# Nanobody variants against the LprI domain of Neisseria bacilliformis

The target is the lysozyme inhibitor LprI N-terminal domain-containing protein from Neisseria bacilliformis.

Target sequence: MSNPTSKTGTVLLFLFASANAFADAMPLEHTIRDACSDRHFAQVDVQACIKQNADRSETVWQNAQAQTIAKIKQWDEEQRYKDAALQKYAAAEQSFAAYRNRYCDWAASLGGGAIGTARTMRKNACIAEQNRTHAKQVQEIMKNWTF

Starting nanobody, numbered sequentially: EVQLLESGGGEVQPGGSLRLSCAASGFTFKFYFMSWYRQAPGKQREWVSTIGLTAGTIYAESVKGRFTISRDNAKNTLYLQMSSLRAEDTAVYYCAATSMDGTNIDVTDEDGYDYWGQGTLVTVKP

The predicted pose of the binder on its target:
């Protein structure tokens, strides 16, 4: 399992995802919205499908937290440094949660006077994208951290 | 010694609300995953909700939209705000905690929880 597109443009990763066939850089949010729209005719069912994917993304994120905590606790280091790493990680995760909530509220607001299902779909799709991207980033850092 | 002490249970009419609390001591509360479980008479204990180190929360499908889990790390207290209660919510509610040490990564798996409270009874009248 290798990632040949490693280094360049990590901040703009999904610029390269717009190319055909290279789905590993494609944002999962676009895949979730497309899959839900392709699978369902009624808008209420599309909205429910997206909501369920947002809910599942919370589990993905929490399981990534559990993996991170477990690995820090296994670190062959003095307890005070493990505690400091856990404290800083917890603070970073709280900041992500706050950022995500505000960012997705803002993203949903760009629907303007459109209300109901459209605003809800915008918010839930944003949450799913943010959680999955963040969890993947944390998992990649921890994968490369060895002791 | 680790302690988890639930409170706030009682009788309520259908559609009513209750707030459960779980006071924690004997461990560094802010570094623990916290969950609520419940056991109805004659049934297996079931997962209700989990909150991690942050505001990230997950819920069983049967309670989603009606229950809200939260934590106050300054007070070492876990909460479950229950609303729109139904007869099928009648159960003993348990607070549970785990540090997630080792390689266990399923935060909803009952077997991963090391510490449990004694439970508090919630009765939703027929």
């Amino acid at each position: 399992m290798s990632n040949p597109t490693s280094k360049t443009g990590t901040v703009l990763l999904f610029l390269f995802a717009s190319a055909n066939a290279f789905a590993d850089a494609m944002p999962l949010e676009h895949t979730i919205r497309d899959a839900c729209s392709d699978r369902h005719f009624a808008q209420v069912d599309v909205q429910a499908c997206i909501k369920q994917n947002a809910d599942r993304s919370e589990t993905v994120w929490q399981n990534a937290q559990a993996q991170t905590i477990a690995k820090i606790k296994q670190w062959d280091e003095e307890q005070r440094y493990k505690d400091a790493a856990l404290q800083k990680y917890a603070a970073a995760e709280q900041s992500f949660a706050a950022y995500r909530n505000r960012y997705c509220d803002w993203a949903a607001s760009l629907g303007g006077g459109a209300i109901g299902t459209a605003r809800t779909m915008r918010k839930n799709a944003c949450i799913a994208e943010q959680n999955r991207t963040h969890a993947k980033q944390v998992q990649e850092i921890m994968k490369n951290w060895t002791f | 010694e680790v302690q988890l002490l639930e409170s706030g249970g009682g009788e309520v009419q259908p559609g009513g609300s209750l707030r459960l609390s779980c006071a924690a001591s004997g461990f560094t509360f802010k570094f623990y995953f916290m969950s609520w479980y419940r056991q109805a008479p004659g049934k297996q204990r079931e997962w209700v909700s989990t909150i991690g180190l942050t505001a990230g929360t997950i819920y069983a499908e049967s309670v989603k939209g009606r229950f809200t889990i939260s934590r106050d790390n300054a007070k070492n207290t876990l909460y479950l705000q229950m609303s729109s209660l139904r007869a099928e919510d009648t159960a003993v509610y348990y607070c549970a905690a785990t540090s997630m040490d080792g390689t266990n990564i399923d935060v909803t798996d009952e077997d991963g929880y090391d510490y449990w409270g004694q439970g508090t009874l919630v009765t939703v009248k027929p």

All structures and interface effects described here are computed predictions, not measurements.

## Round 1

What does the replacement M100F in the binder's CDR3 do?

The modelled interface holds about level, so the starting design remains the running best. Phenylalanine rests against target A66, as methionine does. Binder S99 gains a hydrogen bond to target K73 while binder F33 loses contact with target I69, and these changes may offset each other.

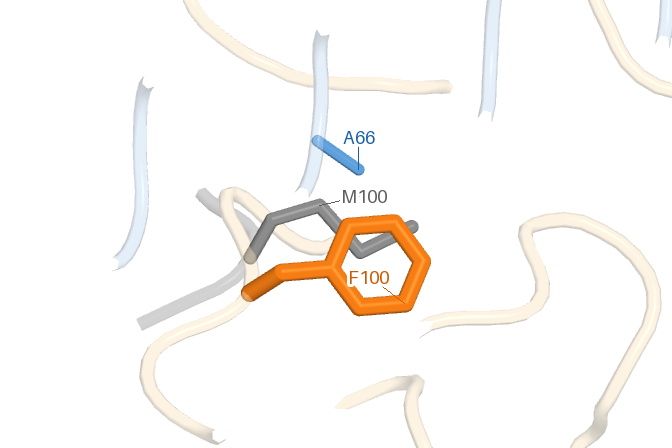
M100F beside target A66, with the old side chain gray, the new one orange and target residues blue. Dashes in these pictures mark polar contacts in a single prediction; a bond that most other predictions lack is treated as absent in the text.

## Round 2

How does the binder fare with G52Y and G56F in CDR2, plus V107N in CDR3?

The modelled interface deteriorates, and the set is dropped. In the running best, binder G52 lies near target Q62 and Q65, while the binder's G56 backbone and V107 both engage Q62. The variant cannot be placed reliably, but two rings replacing glycines plausibly crowd this helix.

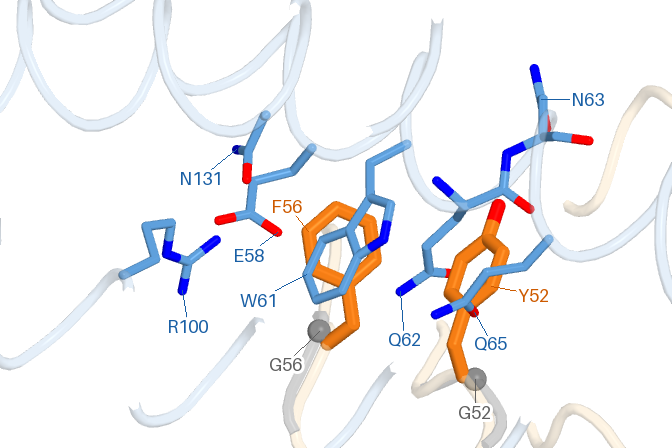
G52Y and G56F overlaid on the earlier pose, near target W61, Q62 and Q65.

## Round 3

What follows from G52D and L53V in CDR2 with S99N in CDR3?

The modelled interface deteriorates, and none is kept. Binder L53 ordinarily meets target I69 and A90, whereas G52 and S99 only graze the surface. Valine may fall short, or aspartate may fit poorly beside target Q62, though without a dependable pose these are guesses.

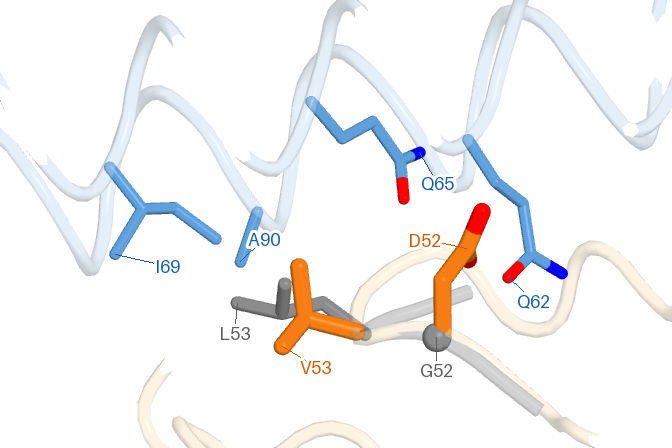
L53V and G52D overlaid on the earlier pose, with target Q62, Q65, I69 and A90.

## Round 4

What happens with S99G alone in CDR3?

The modelled interface is essentially unchanged, and the running best stands. Binder S99 only brushes target I69 and K73. With glycine, the backbone hydrogen-bonds to K73, and binder D101 forms a salt bridge with the same lysine. The contacts do not explain why this brings no clear gain.

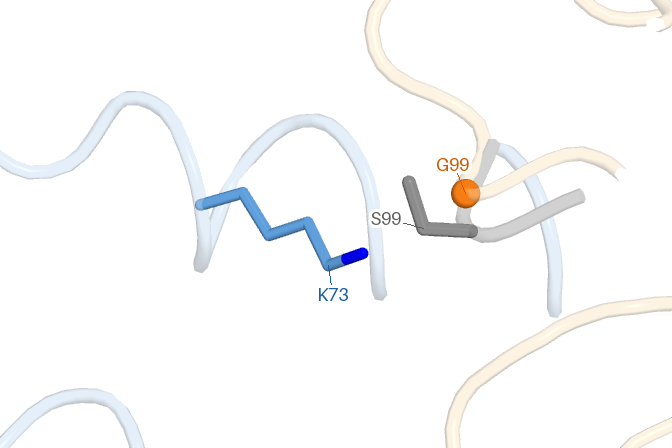
S99G beside target K73.

## Round 5

What if T50Q in CDR2 accompanies S99G and M100F?

The modelled interface improves, making this the running best. The longer binder Q50 hydrogen-bonds to target Q62, which threonine hardly reaches. Binder G99 and D101 engage target K73, and F100 covers target I69 as well as A66. Elsewhere, binder F31 gains target A90 and binder T54 gains target W61, while binder F33 loses A66 and I69.

The two CDR3 replacements, each neutral alone, may cooperate, with glycine letting the loop seat the ring. Their contribution cannot be separated from that of T50Q.

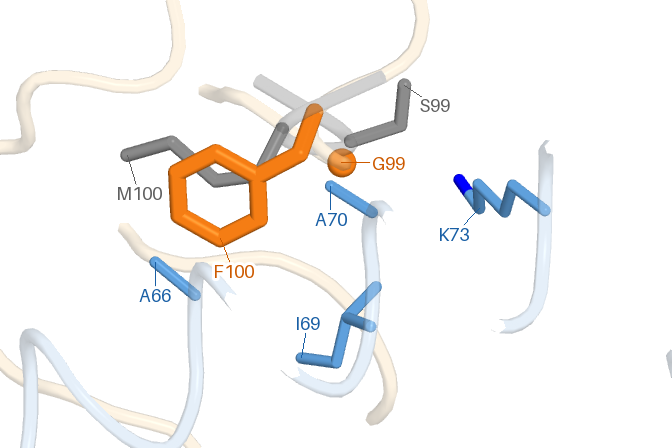
M100F and S99G with target A66, I69, A70 and K73.

## Round 6

How do K30R and F31L in CDR1, together with Q50T, affect the design?

The modelled interface improves, and all three pass into the running best. Binder R30 grazes target Q87, where lysine has no lasting contact. Binder L31 keeps target L86 and Q87 but gives up A90, and restoring T50 removes its position's hydrogen bond to target Q62. The pose also shifts, so overall fit may explain what these contacts do not.

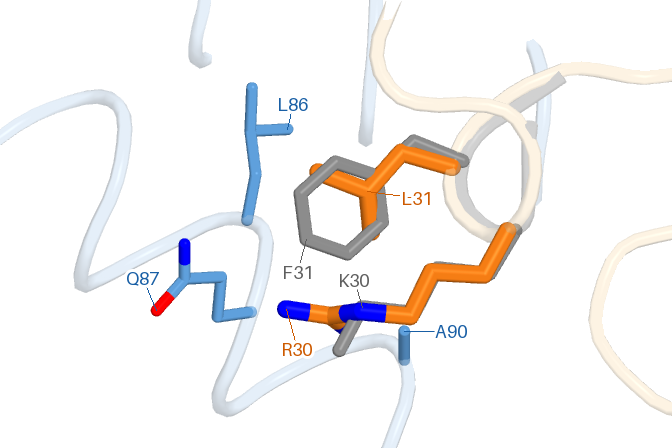
F31L and K30R near target L86, Q87 and A90.

## Round 7

What is the effect of I58K in CDR2?

The modelled interface deteriorates sharply, so isoleucine stays. Binder I58 lies against target E58, T59 and Q62. Lysine might seem a partner for that glutamate, yet the variant finds no reliable pose, suggesting that branched, nonpolar packing matters more here than charge.

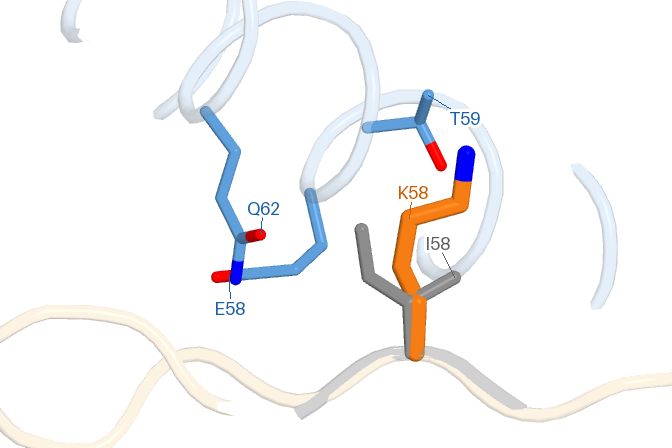
I58K overlaid on the earlier pose, with target E58, T59 and Q62.

## Round 8

What does T54R in CDR2 bring?

The modelled interface deteriorates greatly, and threonine is retained. Binder T54 nestles against target W61, E93 and Q94. The variant's placement is uncertain, but arginine is probably too long for this space, despite the nearby negative charge.

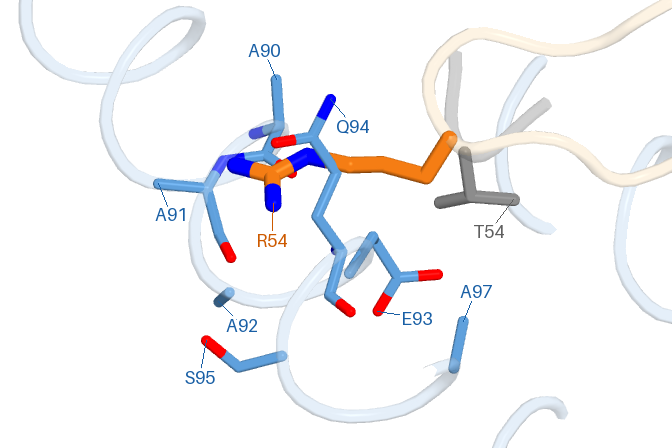
T54R overlaid on the earlier pose, near target A90, E93, Q94 and A97.

## Round 9

How does the binder respond to T50Y, T54Y and V107Q?

The modelled interface deteriorates severely, leaving the running best unchanged. No trustworthy pose emerges. Tyrosines may crowd target Q62 from binder position 50 and target E93 and Q94 from position 54. Binder V107's contacts with target Q62 and N63 are also at stake, so no single replacement takes the blame.

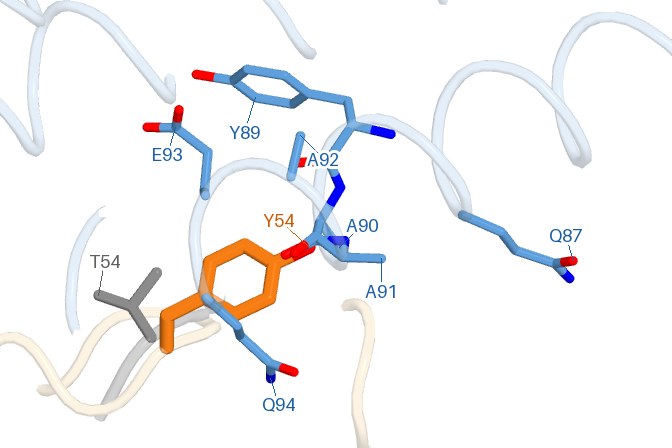
T54Y overlaid on the earlier pose, near target A90, E93 and Q94.

## Round 10

What comes of R30S in CDR1 with I105Q and V107Q in CDR3?

The modelled interface deteriorates, and the set is discarded. Binder position 30 trades a glancing contact with target Q87 for one with A90. Binder Q105 meets target A70 instead of A66 and Q67, while binder Q107 hydrogen-bonds to target Q62 and N63. The added polar bonding may not repay the loss of two nonpolar side chains.

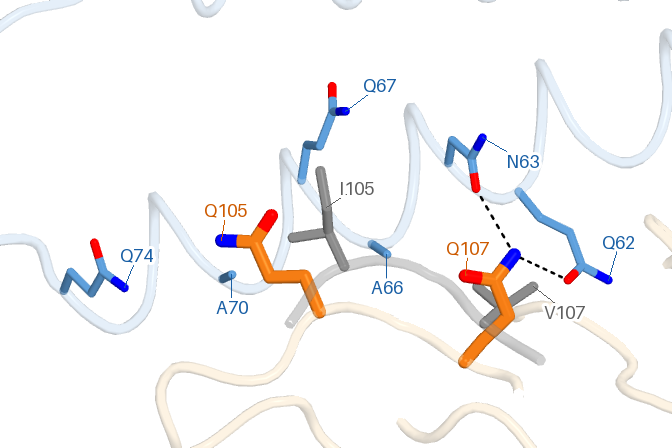
I105Q and V107Q with target Q62, N63, A66, Q67 and A70.

## Round 11

Where do I58K, G99S and F100Y take the design?

The modelled interface deteriorates markedly, and none carries forward. The variant has no dependable pose. I58K, already damaging alone, could account for this, so the effects on binder G99's bond to target K73 and binder F100's packing against target A66 and I69 remain unclear.

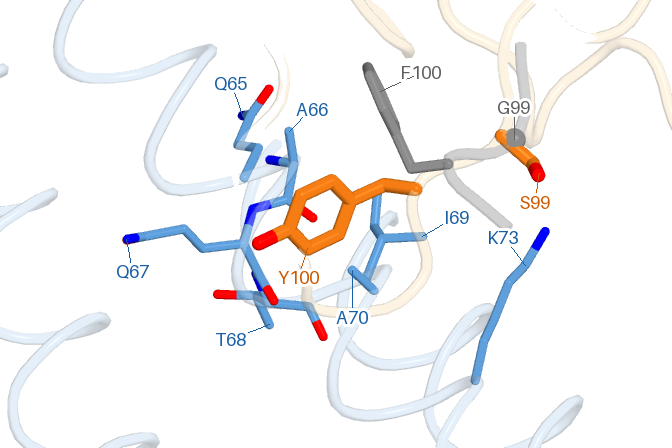
F100Y and G99S overlaid on the earlier pose, near target A66, I69 and K73.

## Round 12

What about L53Y and I58F in CDR2 with D106E in CDR3?

The modelled interface deteriorates steeply, so the running best stands. There, binder L53 touches target I69 and A90 and bonds through its backbone to target Q94. Binder I58 meets target E58, T59 and Q62, and binder D106 skims target N63. The rings may be too bulky for CDR2's sites, but no reliable pose confirms this.

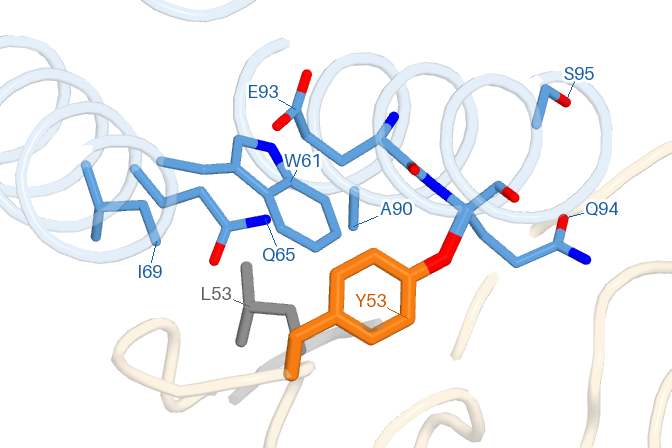
L53Y among target W61, Q65, I69, A90 and Q94.

## Round 13

What does F100N alone do in CDR3?

The modelled interface deteriorates sharply, and phenylalanine stays. Binder N100 keeps target A66 but loses I69, and binder L53 loses target A90. This nonpolar patch probably suits a larger hydrophobic side chain, consistent with methionine and phenylalanine performing alike in round 1.

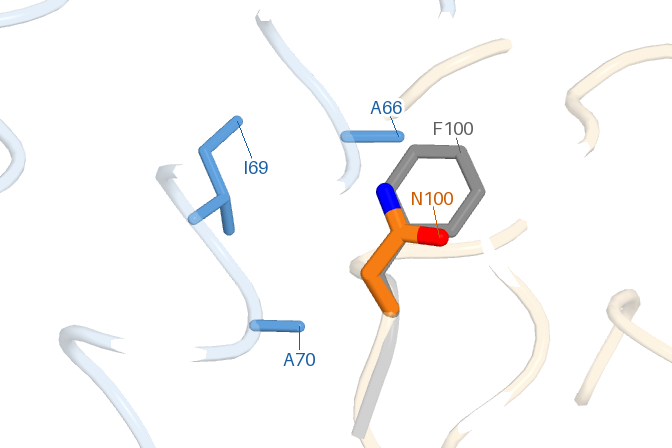
F100N with target A66, I69 and A70.

## Round 14

How do F100M, D101F and I105M in CDR3 play out?

The modelled interface deteriorates heavily, and all are dropped. Binder F101 cannot reproduce aspartate's salt bridge with target K73, and flexible methionines may cover target A66, Q67 and I69 less snugly than binder F100 and I105. With three replacements and an uncertain pose, the cause stays open.

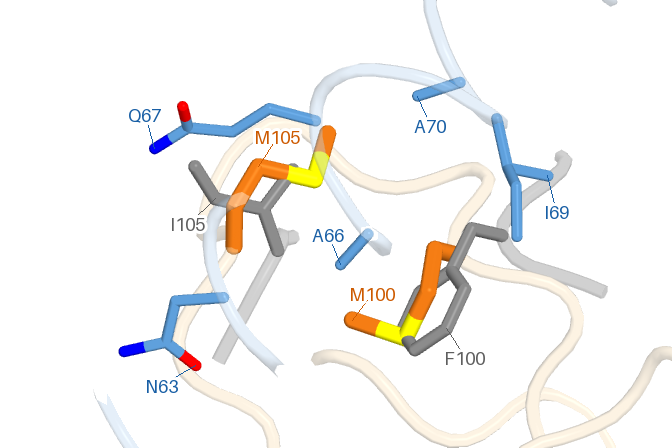
F100M and I105M near target A66, Q67, I69 and A70.

## Round 15

What results from A55G in CDR2?

The modelled interface improves, and this becomes the running best. Neither residue makes steady contact with the target, so contacts do not explain the gain. Glycine may let the backbone turn more easily between binder T54 and G56, which both touch the target.

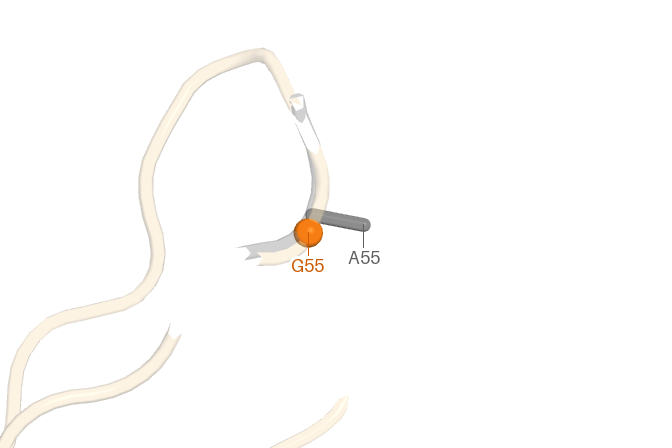
A55G, with no target residue close enough to draw.

## What the target asks of a binder

The best design overall carries K30R, F31L, A55G, S99G and M100F. Its interface is confidently predicted and ranks far above the starting one.

Final sequence: EVQLLESGGGEVQPGGSLRLSCAASGFTFRLYFMSWYRQAPGKQREWVSTIGLTGGTIYAESVKGRFTISRDNAKNTLYLQMSSLRAEDTAVYYCAATGFDGTNIDVTDEDGYDYWGQGTLVTVKP

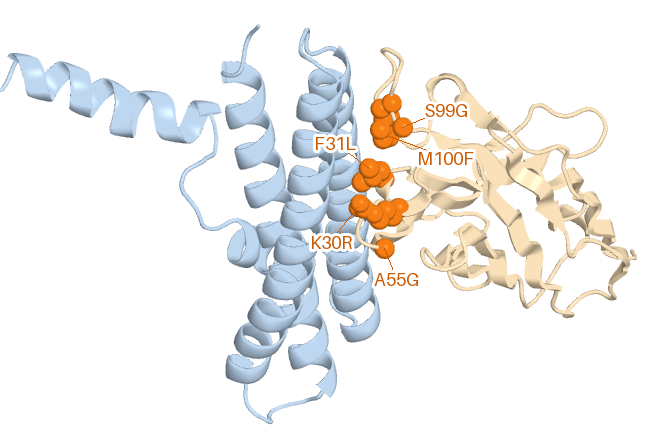
The final complex, with the target pale blue, the binder pale orange and side chains that differ from the start as orange spheres.

The predictions favor a compact CDR2 against the target's helices. The backbones of binder L53 and G56 hydrogen-bond to target Q94 and Q62, respectively. The small binder T54 fits against target W61, E93, Q94 and A97, with glycine preferred over alanine at 55, and the branched binder I58 covers target E58 and T59. Outside this loop, binder F33 meets target Q62 and Q65, and binder K64 pairs with target D55.

In CDR3, they favor a large hydrophobic residue at 100 over target A66, I69 and A70, flanked by G99 and an acidic D101 that hold target K73. Nonpolar binder I105 lies on target A66 and Q67, and binder V107 on target Q62 and N63.

They disfavor arginine at binder position 54, lysine at 58 and asparagine at 100. Less firmly, since these appear only in combinations, they also argue against new aromatic rings in CDR2 and polar replacements at 105 and 107.